The target was a TetR family transcriptional regulator from Streptomycetaceae, and the binder was a 121-residue nanobody.

Target sequence: MQDRAGTTRAQILAAAAQLFDERGYAGTSISDITERSGHTSGAIYFHFTGKENLARAVVQAHFAAWPPLVAGCAGRFAAPLEELVGLSFAVARAFRDDALVRGGARLWAERLPAVDPFPTPFVGWIETVEALLIQARGHGDLSPSVDPPKAARAIIMAFFGLHSVSEAFDGRAHIEEDLTGLWRLLLPTLQVRPAAEAALSRVRIVLGTEAETETETEAQAQAGTDTDTETDAEREPGAESKQSWPQARSTRMQPSR

Starting binder: AVQLQASGGGFVQPGGSLRLSCAASGFSSLWILDGWFRQAPGKEREFVSSINTALGSTNYADSVKGRFTISRDNSKNTVYLQMNSLRAEDTATYYCAKGFLFGGGDGFAYWGQGTQVTVSS

In silico complex, binder last:
């Protein structure tokens, strides 16, 4: 793998992801991708064989983004509900900041024949949330009135609604502020002892906040922080490098059921 | 510091049984998949079985279905692989692993030390 060949492939993939996010699959041509990437159609066909395989690669890159993101959150929070909240912010930042994440999601949601072999949308997300809620119950943190399977479905529906609206309004520019508002409504129903502001404050500290919530800060007990703070997913270069993440190897698994 | 400690390997005659254990520590709630893999000399590592820690759903490679059973004791944070009707081709180093199920993709991202299983033919 020559460094130039790797760089060319990555540039084509990124350009395609941006265009697929902006225009969808049918609205994007190979010619558009040559113009955006600065590479020839020959280079595109050499690396990806064609538009359909390029779209598949964008969807693959979308799925490949999640394990390092989840690992970056893992072990940083003591309570499973706080891990769920922290994960939701990390996901929101990834969608806001990464065209591969958005472009792959757009293609996956369009249910193109080229991506049919990929998992059914939402199932893994719902199962992850359900597992975290069950673990919150084991920790004594989940309200006994909460039914984890139903709550997980509802939470995922709420997340996707929030993402769709935020994208449509301003390209997710204020999604963390919107997500904070959503959690203020949801956390009191999930927690045994409602303490949504405390949980959100702990998550913000761990993730290095960039929140821009002007009015929220006046209500916090902490030293009267009265300015909007942006949660930072400061795109940390090279952070994914550690190949504790051997994705897509012979370890490619057949999930049960 | 996370740790996966596999144990229970050994020597067994064909048709025999072994039970492997993998004790985990330091893993947060986000690590919702447990898995077993094996690698015979000169071969690629292959998937054997997996279980979702909270939901209990399981998956098996075709070569072990009906003979191997994965299970988990959440109170001990330990996953087990009950291996029955062992055959010579089951001889391998067995590894336990932790992973994620998110966005529809499985990703095993941490492997424990292996334990040797030898089935004499």
């Amino acid at each position: 793998m020559q460094d130039r060949a790797g760089t060319t492939r990555a540039q084509i993939l990124a350009a395609a992801a941006q265009l697929f996010d902006e225009r969808g699959y049918a609205g994007t041509s190979i010619s558009d991708i040559t113009e955006r990437s600065g590479h020839t159609s020959g280079a595109i066909y050499f690396h990806f064989t064609g538009k359909e395989n390029l779209a598949r690669a964008v969807v693959q890159a979308h799925f490949a983004a999640w394990p390092p993101l989840v690992a970056g959150c893992a072990g940083r929070f003591a309570a499973p509900l706080e891990e769920l909240v922290g994960l939701s912010f990390a996901v929101a930042r990834a969608f806001r900041d990464d065209a591969l994440v958005r472009g792959g999601a757009r293609l996956w949601a369009e249910r193109l024949p080229a991506v049919d072999p990929f998992p059914t949308p939402f199932v893994g997300w719902i199962e992850t949330v359900e597992a975290l809620l069950i673990q919150a119950r084991g920790h004594g943190d989940l309200s006994p009135s909460v039914d984890p399977p139903k709550a997980a479905r509802a939470i995922i529906m709420a997340f996707f609604g929030l993402h769709s609206v935020s994208e449509a309004f301003d390209g997710r520019a204020h999604i963390e502020e919107d997500l904070t508002g959503l959690w203020r409504l949801l956390l009191p129903t999930l927690q045994v002892r409602p303490a949504a502001e405390a949980a959100l404050s702990r998550v913000r500290i761990v993730l290095g906040t960039e929140a821009e919530t002007e009015t929220e800060t006046e209500a916090q007990a902490q030293a009267g922080t009265d300015t909007d703070t942006e949660t930072d997913a400061e795109r940390e270069p090279g952070a994914e490098s550690k190949q504790s993440w051997p994705q897509a190897r012979s370890t490619r698994m057949q999930p049960s059921r | 510091a996370v740790q996966l400690q596999a144990s229970g390997g050994g020597f067994v005659q064909p048709g025999g049984s072994l039970r492997l254990s993998c004790a985990a520590s330091g893993f947060s709630s986000l690590w919702i998949l447990d898995g077993w893999f094996r690698q015979a000399p000169g071969k690629e590592r292959e998937f054997v079985s997996s279980i979702n820690t909270a939901l209990g759903s399981t998956n098996y490679a075709d070569s072990v279905k009906g003979r191997f059973t994965i299970s988990r004791d959440n109170s001990k944070n330990t996953v087990y692989l009950q291996m029955n009707s062992l055959r010579a081709e089951d001889t391998a180093t067995y590894y336990c692993a932790k992973g994620f199920l998110f966005g529809g993709g499985d990703g095993f991202a941490y492997w424990g030390q292996g334990t040797q299983v030898t089935v004499s033919s």

The site was mostly helical. On the target, nonpolar residues such as W66, V70, A131 and L132 lay alongside the acidic E83, E127 and E130, with loops bordering them. Numbering here runs sequentially along each chain and follows no antibody scheme. Every structure and every effect on binding was a computational judgment of a predicted interface, not a measurement. The starting design served as the first lead.

With S28Y, in CDR1, the binder was predicted to hold the target less firmly. S28 had rested against target A74 and hydrogen-bonded to E83 and the backbone of G75. The tyrosine variant could not be placed reliably, so it was only an inference that the large ring fitted poorly there.

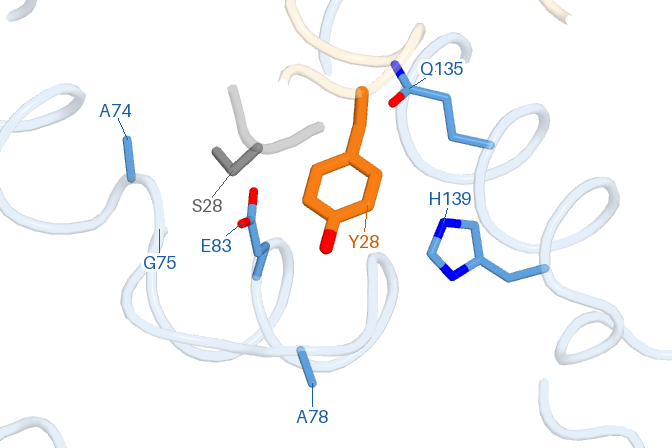
S28Y is shown with the old side chain in gray, the new one in orange, and target residues including A74, G75 and E83 in blue. These views use one predicted model apiece and draw its polar contacts as dashes; the text counts only contacts that most of the models share.

As a result of L30H, also in CDR1, predicted affinity decreased. L30 had nestled among target V70, C73, A74, E83 and L132, with its backbone hydrogen-bonded to E83. No dependable pose emerged for histidine, whose polar ring plausibly suited these largely nonpolar neighbors less well.

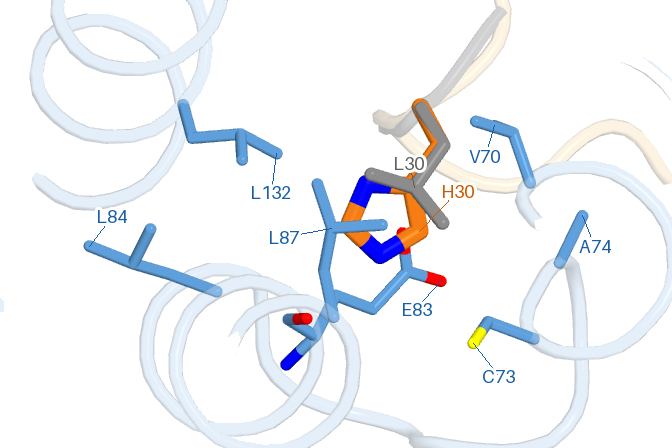
L30H is shown with target V70, C73, A74, E83 and L132.

All told, the G104M variant was expected to bind more weakly. G104, in CDR3, had only grazed target F63 and P119, and the methionine's placement was uncertain. Glycine permits backbone angles that other residues resist, so the edit may have disturbed the loop's shape.

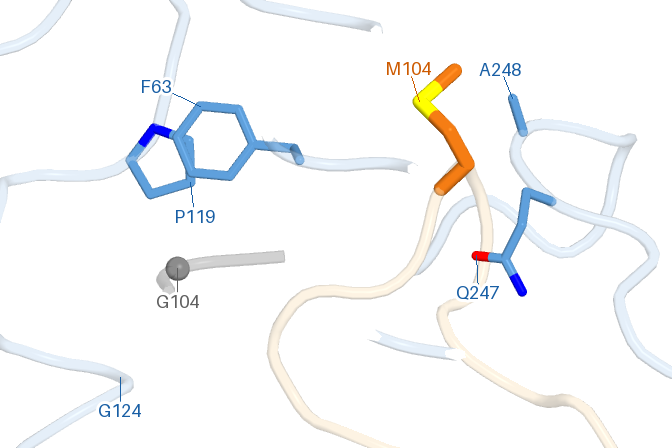
G104M is shown with target F63, P119 and G124.

Per the model, the CDR3 pair F100Y and G105R probably lowered affinity. F100 had lain against target P67, V70 and A71, while G105 had brushed P119. A hydroxyl on a nonpolar patch or a bulky charge in the loop could each have been costly, but the variant had no trustworthy pose and neither edit was tested alone.

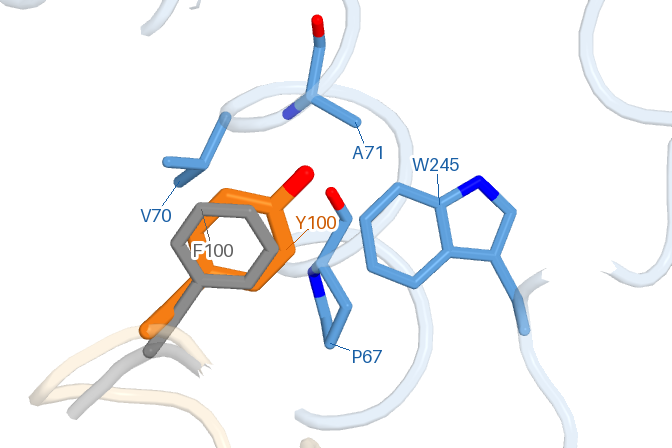
F100Y is shown with target P67, V70, A71 and W245.

For the binder carrying L30V, the modelled association was disfavored relative to the current lead. The bound arrangement was uncertain, but valine is shorter than leucine and may not have spanned the pocket from target V70 to L132. Together with L30H, this suggested that the position needed both reach and nonpolar character.

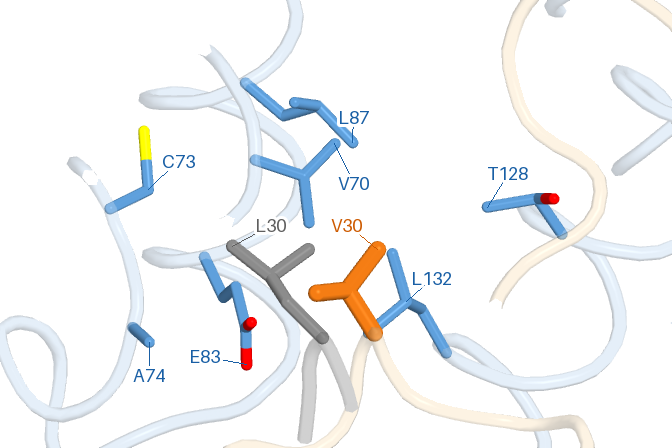
L30V is shown with target V70, C73, A74 and L132.

With T58Y, in CDR2, the binder had a weaker computed hold on the target. T58 had made no consistent contact with the target, and the variant gave no reliable pose, so the contacts did not explain the result.

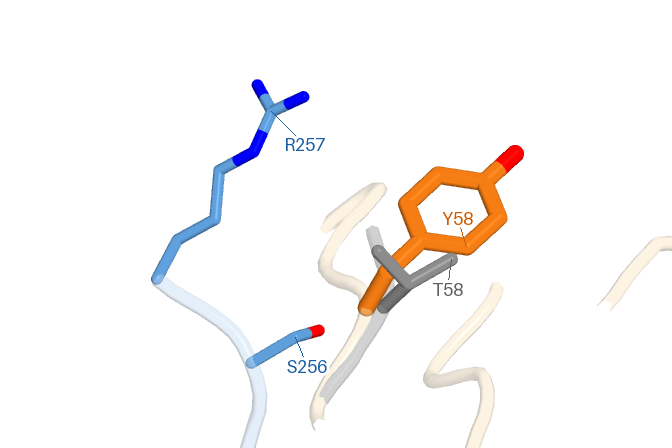
T58Y is shown with target S256 and R257.

As a result of L101A, in CDR3, predicted affinity increased, and this variant became the current lead. L101 had pressed against target E127, whereas alanine sat lightly by G124, W125, E127 and T128 in a shifted pose. Removing a bulky hydrocarbon from beside a charged residue may have let the loop settle more comfortably against the helix.

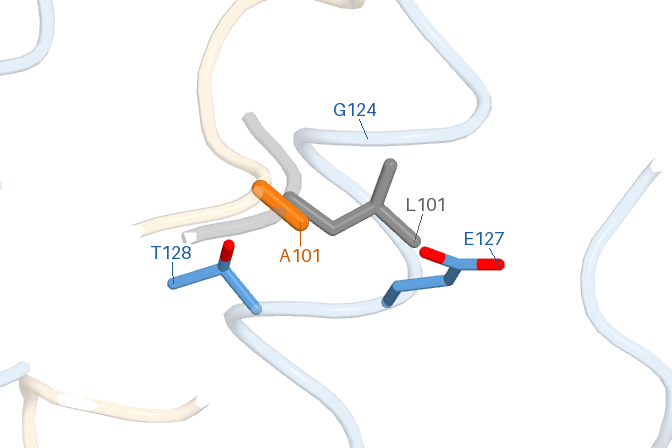
L101A is shown with target G124, E127 and T128.

All told, the variant adding G107Y was predicted to bind more strongly, and the edit was kept. G107, in CDR3, had only skimmed target P67 and W245. Tyrosine packed against target F63, P67, S244 and P246, a likely source of the gain, since aromatic rings sit well on prolines and on other rings. The binder also shifted, bringing its D106 near the like charge of target E127.

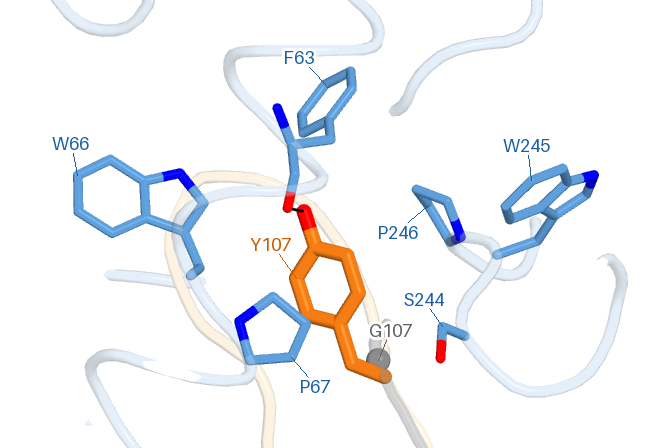
G107Y is shown with target F63, P67, S244 and P246.

Per the model, S28Q in CDR1 with A54V in CDR2 probably boosted affinity, and both passed into the current lead. Q28 lay against target A74 and G75 without the serine's hydrogen bonds. V54 kept the alanine's contacts with target A131 and I134 and also reached Q135.

As the pose adjusted, binder A101 packed against target G124, binder F102 reached target L69, and binder G103 formed a backbone-to-backbone hydrogen bond with target G124. Binder S29 lost its contact with target P80, its backbone bond to E83 and a bond to Q135. Added packing may have outweighed the lost bonds, though neither edit could be credited alone.

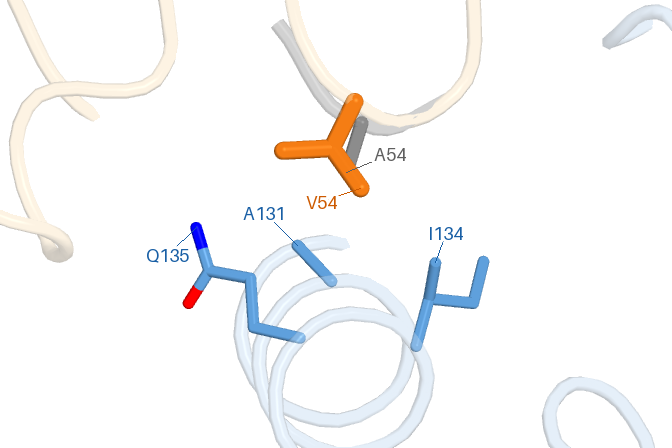
A54V is shown with target A131, I134 and Q135.

For the binder carrying D106E, in CDR3, the computed association was on par with the current lead, so D106 stayed. The pose moved, but glutamate, like aspartate, lay close to target E127. Lengthening the side chain had left the pairing of negative charges in place.

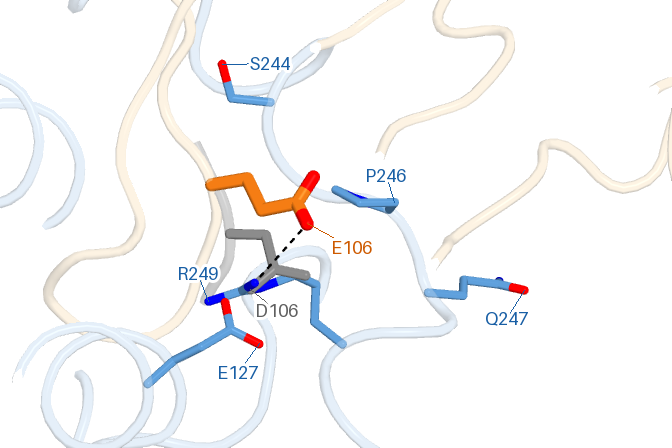
D106E is shown with target E127, Q247 and R249.

With A101G and G104W, both in CDR3, the binder was predicted to grip the target less firmly. G101 kept a backbone hydrogen bond to target T128 but lost the alanine's packing against G124. W104 leaned on target F63, W108 and P121, where glycine had made only glancing contacts. The pose shifted, parting binder F102 from target L69 and breaking binder G103's bond to target G124. The tryptophan's new contacts apparently did not repay these losses, for which either edit could have been responsible.

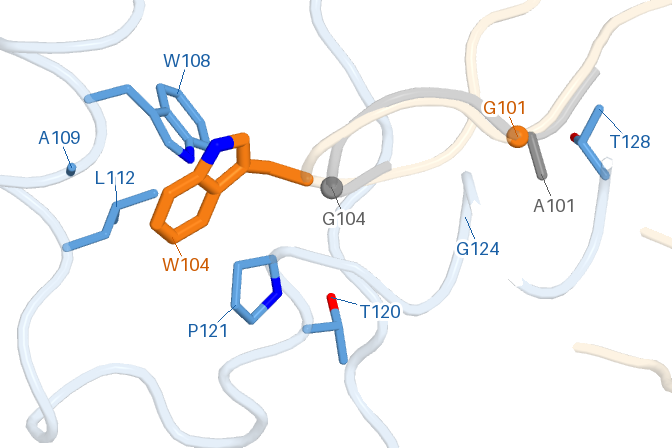
A101G and G104W are shown with target W108, P121, G124 and T128.

As a result of F100P and G104L, expected affinity fell sharply. F100 had covered target W66, P67 and V70, and the variant could not be positioned with confidence. Proline removed that ring and restricted the backbone, while leucine replaced a flexible glycine, so both packing and CDR3 shape may have suffered.

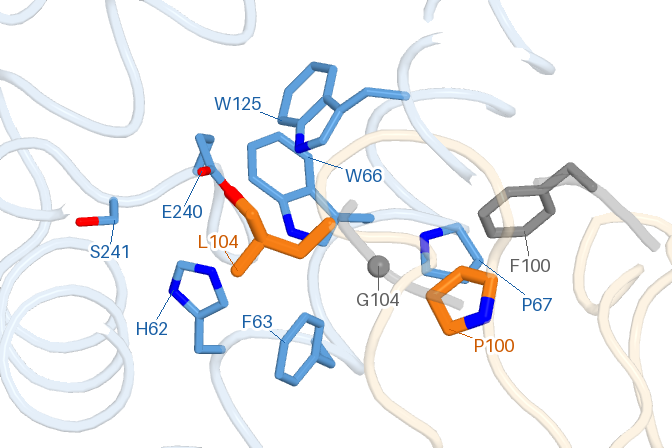
F100P and G104L are shown with target F63, W66, P67 and W125.

All told, the variant with F102L and A109L, both in CDR3, bound more strongly in the model and became the current lead. L102 retained the phenylalanine's contacts with target W66, V70 and W125, gave up L69, L87 and V91, and added T128. L109 reached target P67, whereas alanine had had no stable partner. Binder G103 lost its backbone bond to target G124. The gain could have come from either leucine, but an aromatic ring at binder position 102 was evidently dispensable in this combination.

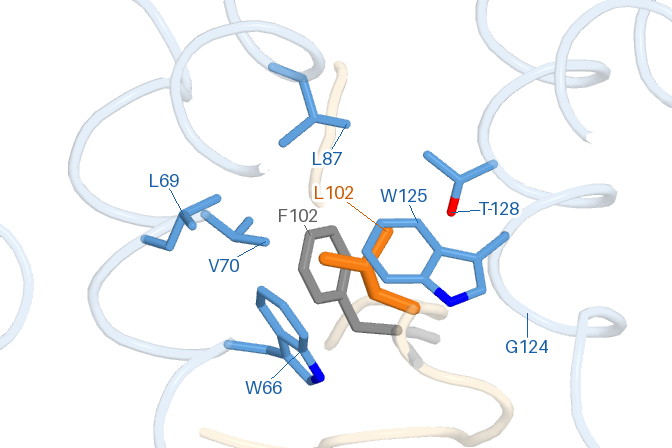
F102L is shown with target W66, V70, W125 and T128.

Per the model, G105N in CDR3 lowered affinity by a wide margin. G105 had made only faint contact with target M253. Asparagine packed against target F63, but the pose shifted and binder W31 lost its contact with target A71. These changes hardly explained so large a drop, and the loop may have depended on glycine's flexibility.

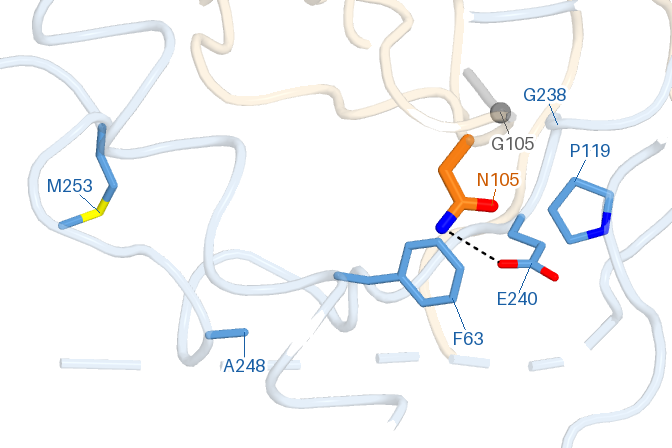
G105N is shown with target F63, P119 and M253.

The best design overall carried S28Q, A54V, L101A, F102L, G107Y and A109L. It was predicted to bind far better than the start, with a confidently modelled interface.

Final binder: AVQLQASGGGFVQPGGSLRLSCAASGFQSLWILDGWFRQAPGKEREFVSSINTVLGSTNYADSVKGRFTISRDNSKNTVYLQMNSLRAEDTATYYCAKGFALGGGDYFLYWGQGTQVTVSS

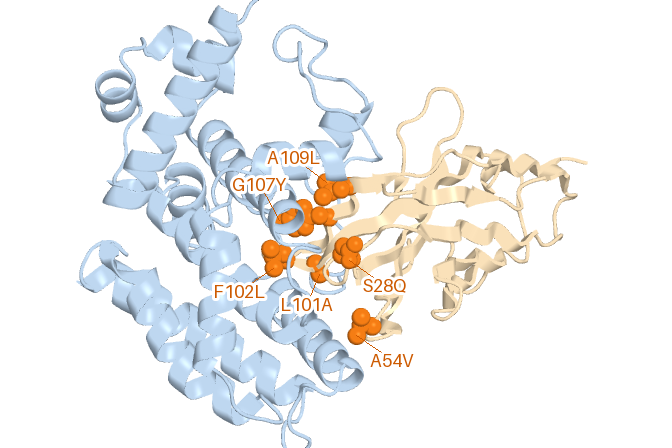
The final complex is shown with the target in pale blue, the binder in pale orange, and side chains that differ from the start as orange spheres.

For this target, the predictions favored mostly nonpolar packing from all three binder loops. In CDR1, they preferred leucine at 30, among target V70, C73, A74 and L132. Beside it, binder W31 covered target V70, A71 and A74, binder I32 met target T128 and A131, and binder S29 hydrogen-bonded to target E83 and Q135. In CDR2, the favored design set a compact valine at 54 against target A131 and I134, an edit tested only alongside glutamine at 28.

In CDR3, the predictions favored aromatic rings at 100 and 107 around target W66 and P67, a small alanine at 101 against target G124, and leucines at 102 and 109 as a pair. They argued against tyrosine at binder positions 28 and 58, a polar or shorter residue at 30, and leucine's bulk at 101. They also favored keeping binder G104 and G105, since every variant that replaced either one fared worse, even when the new side chain added contacts.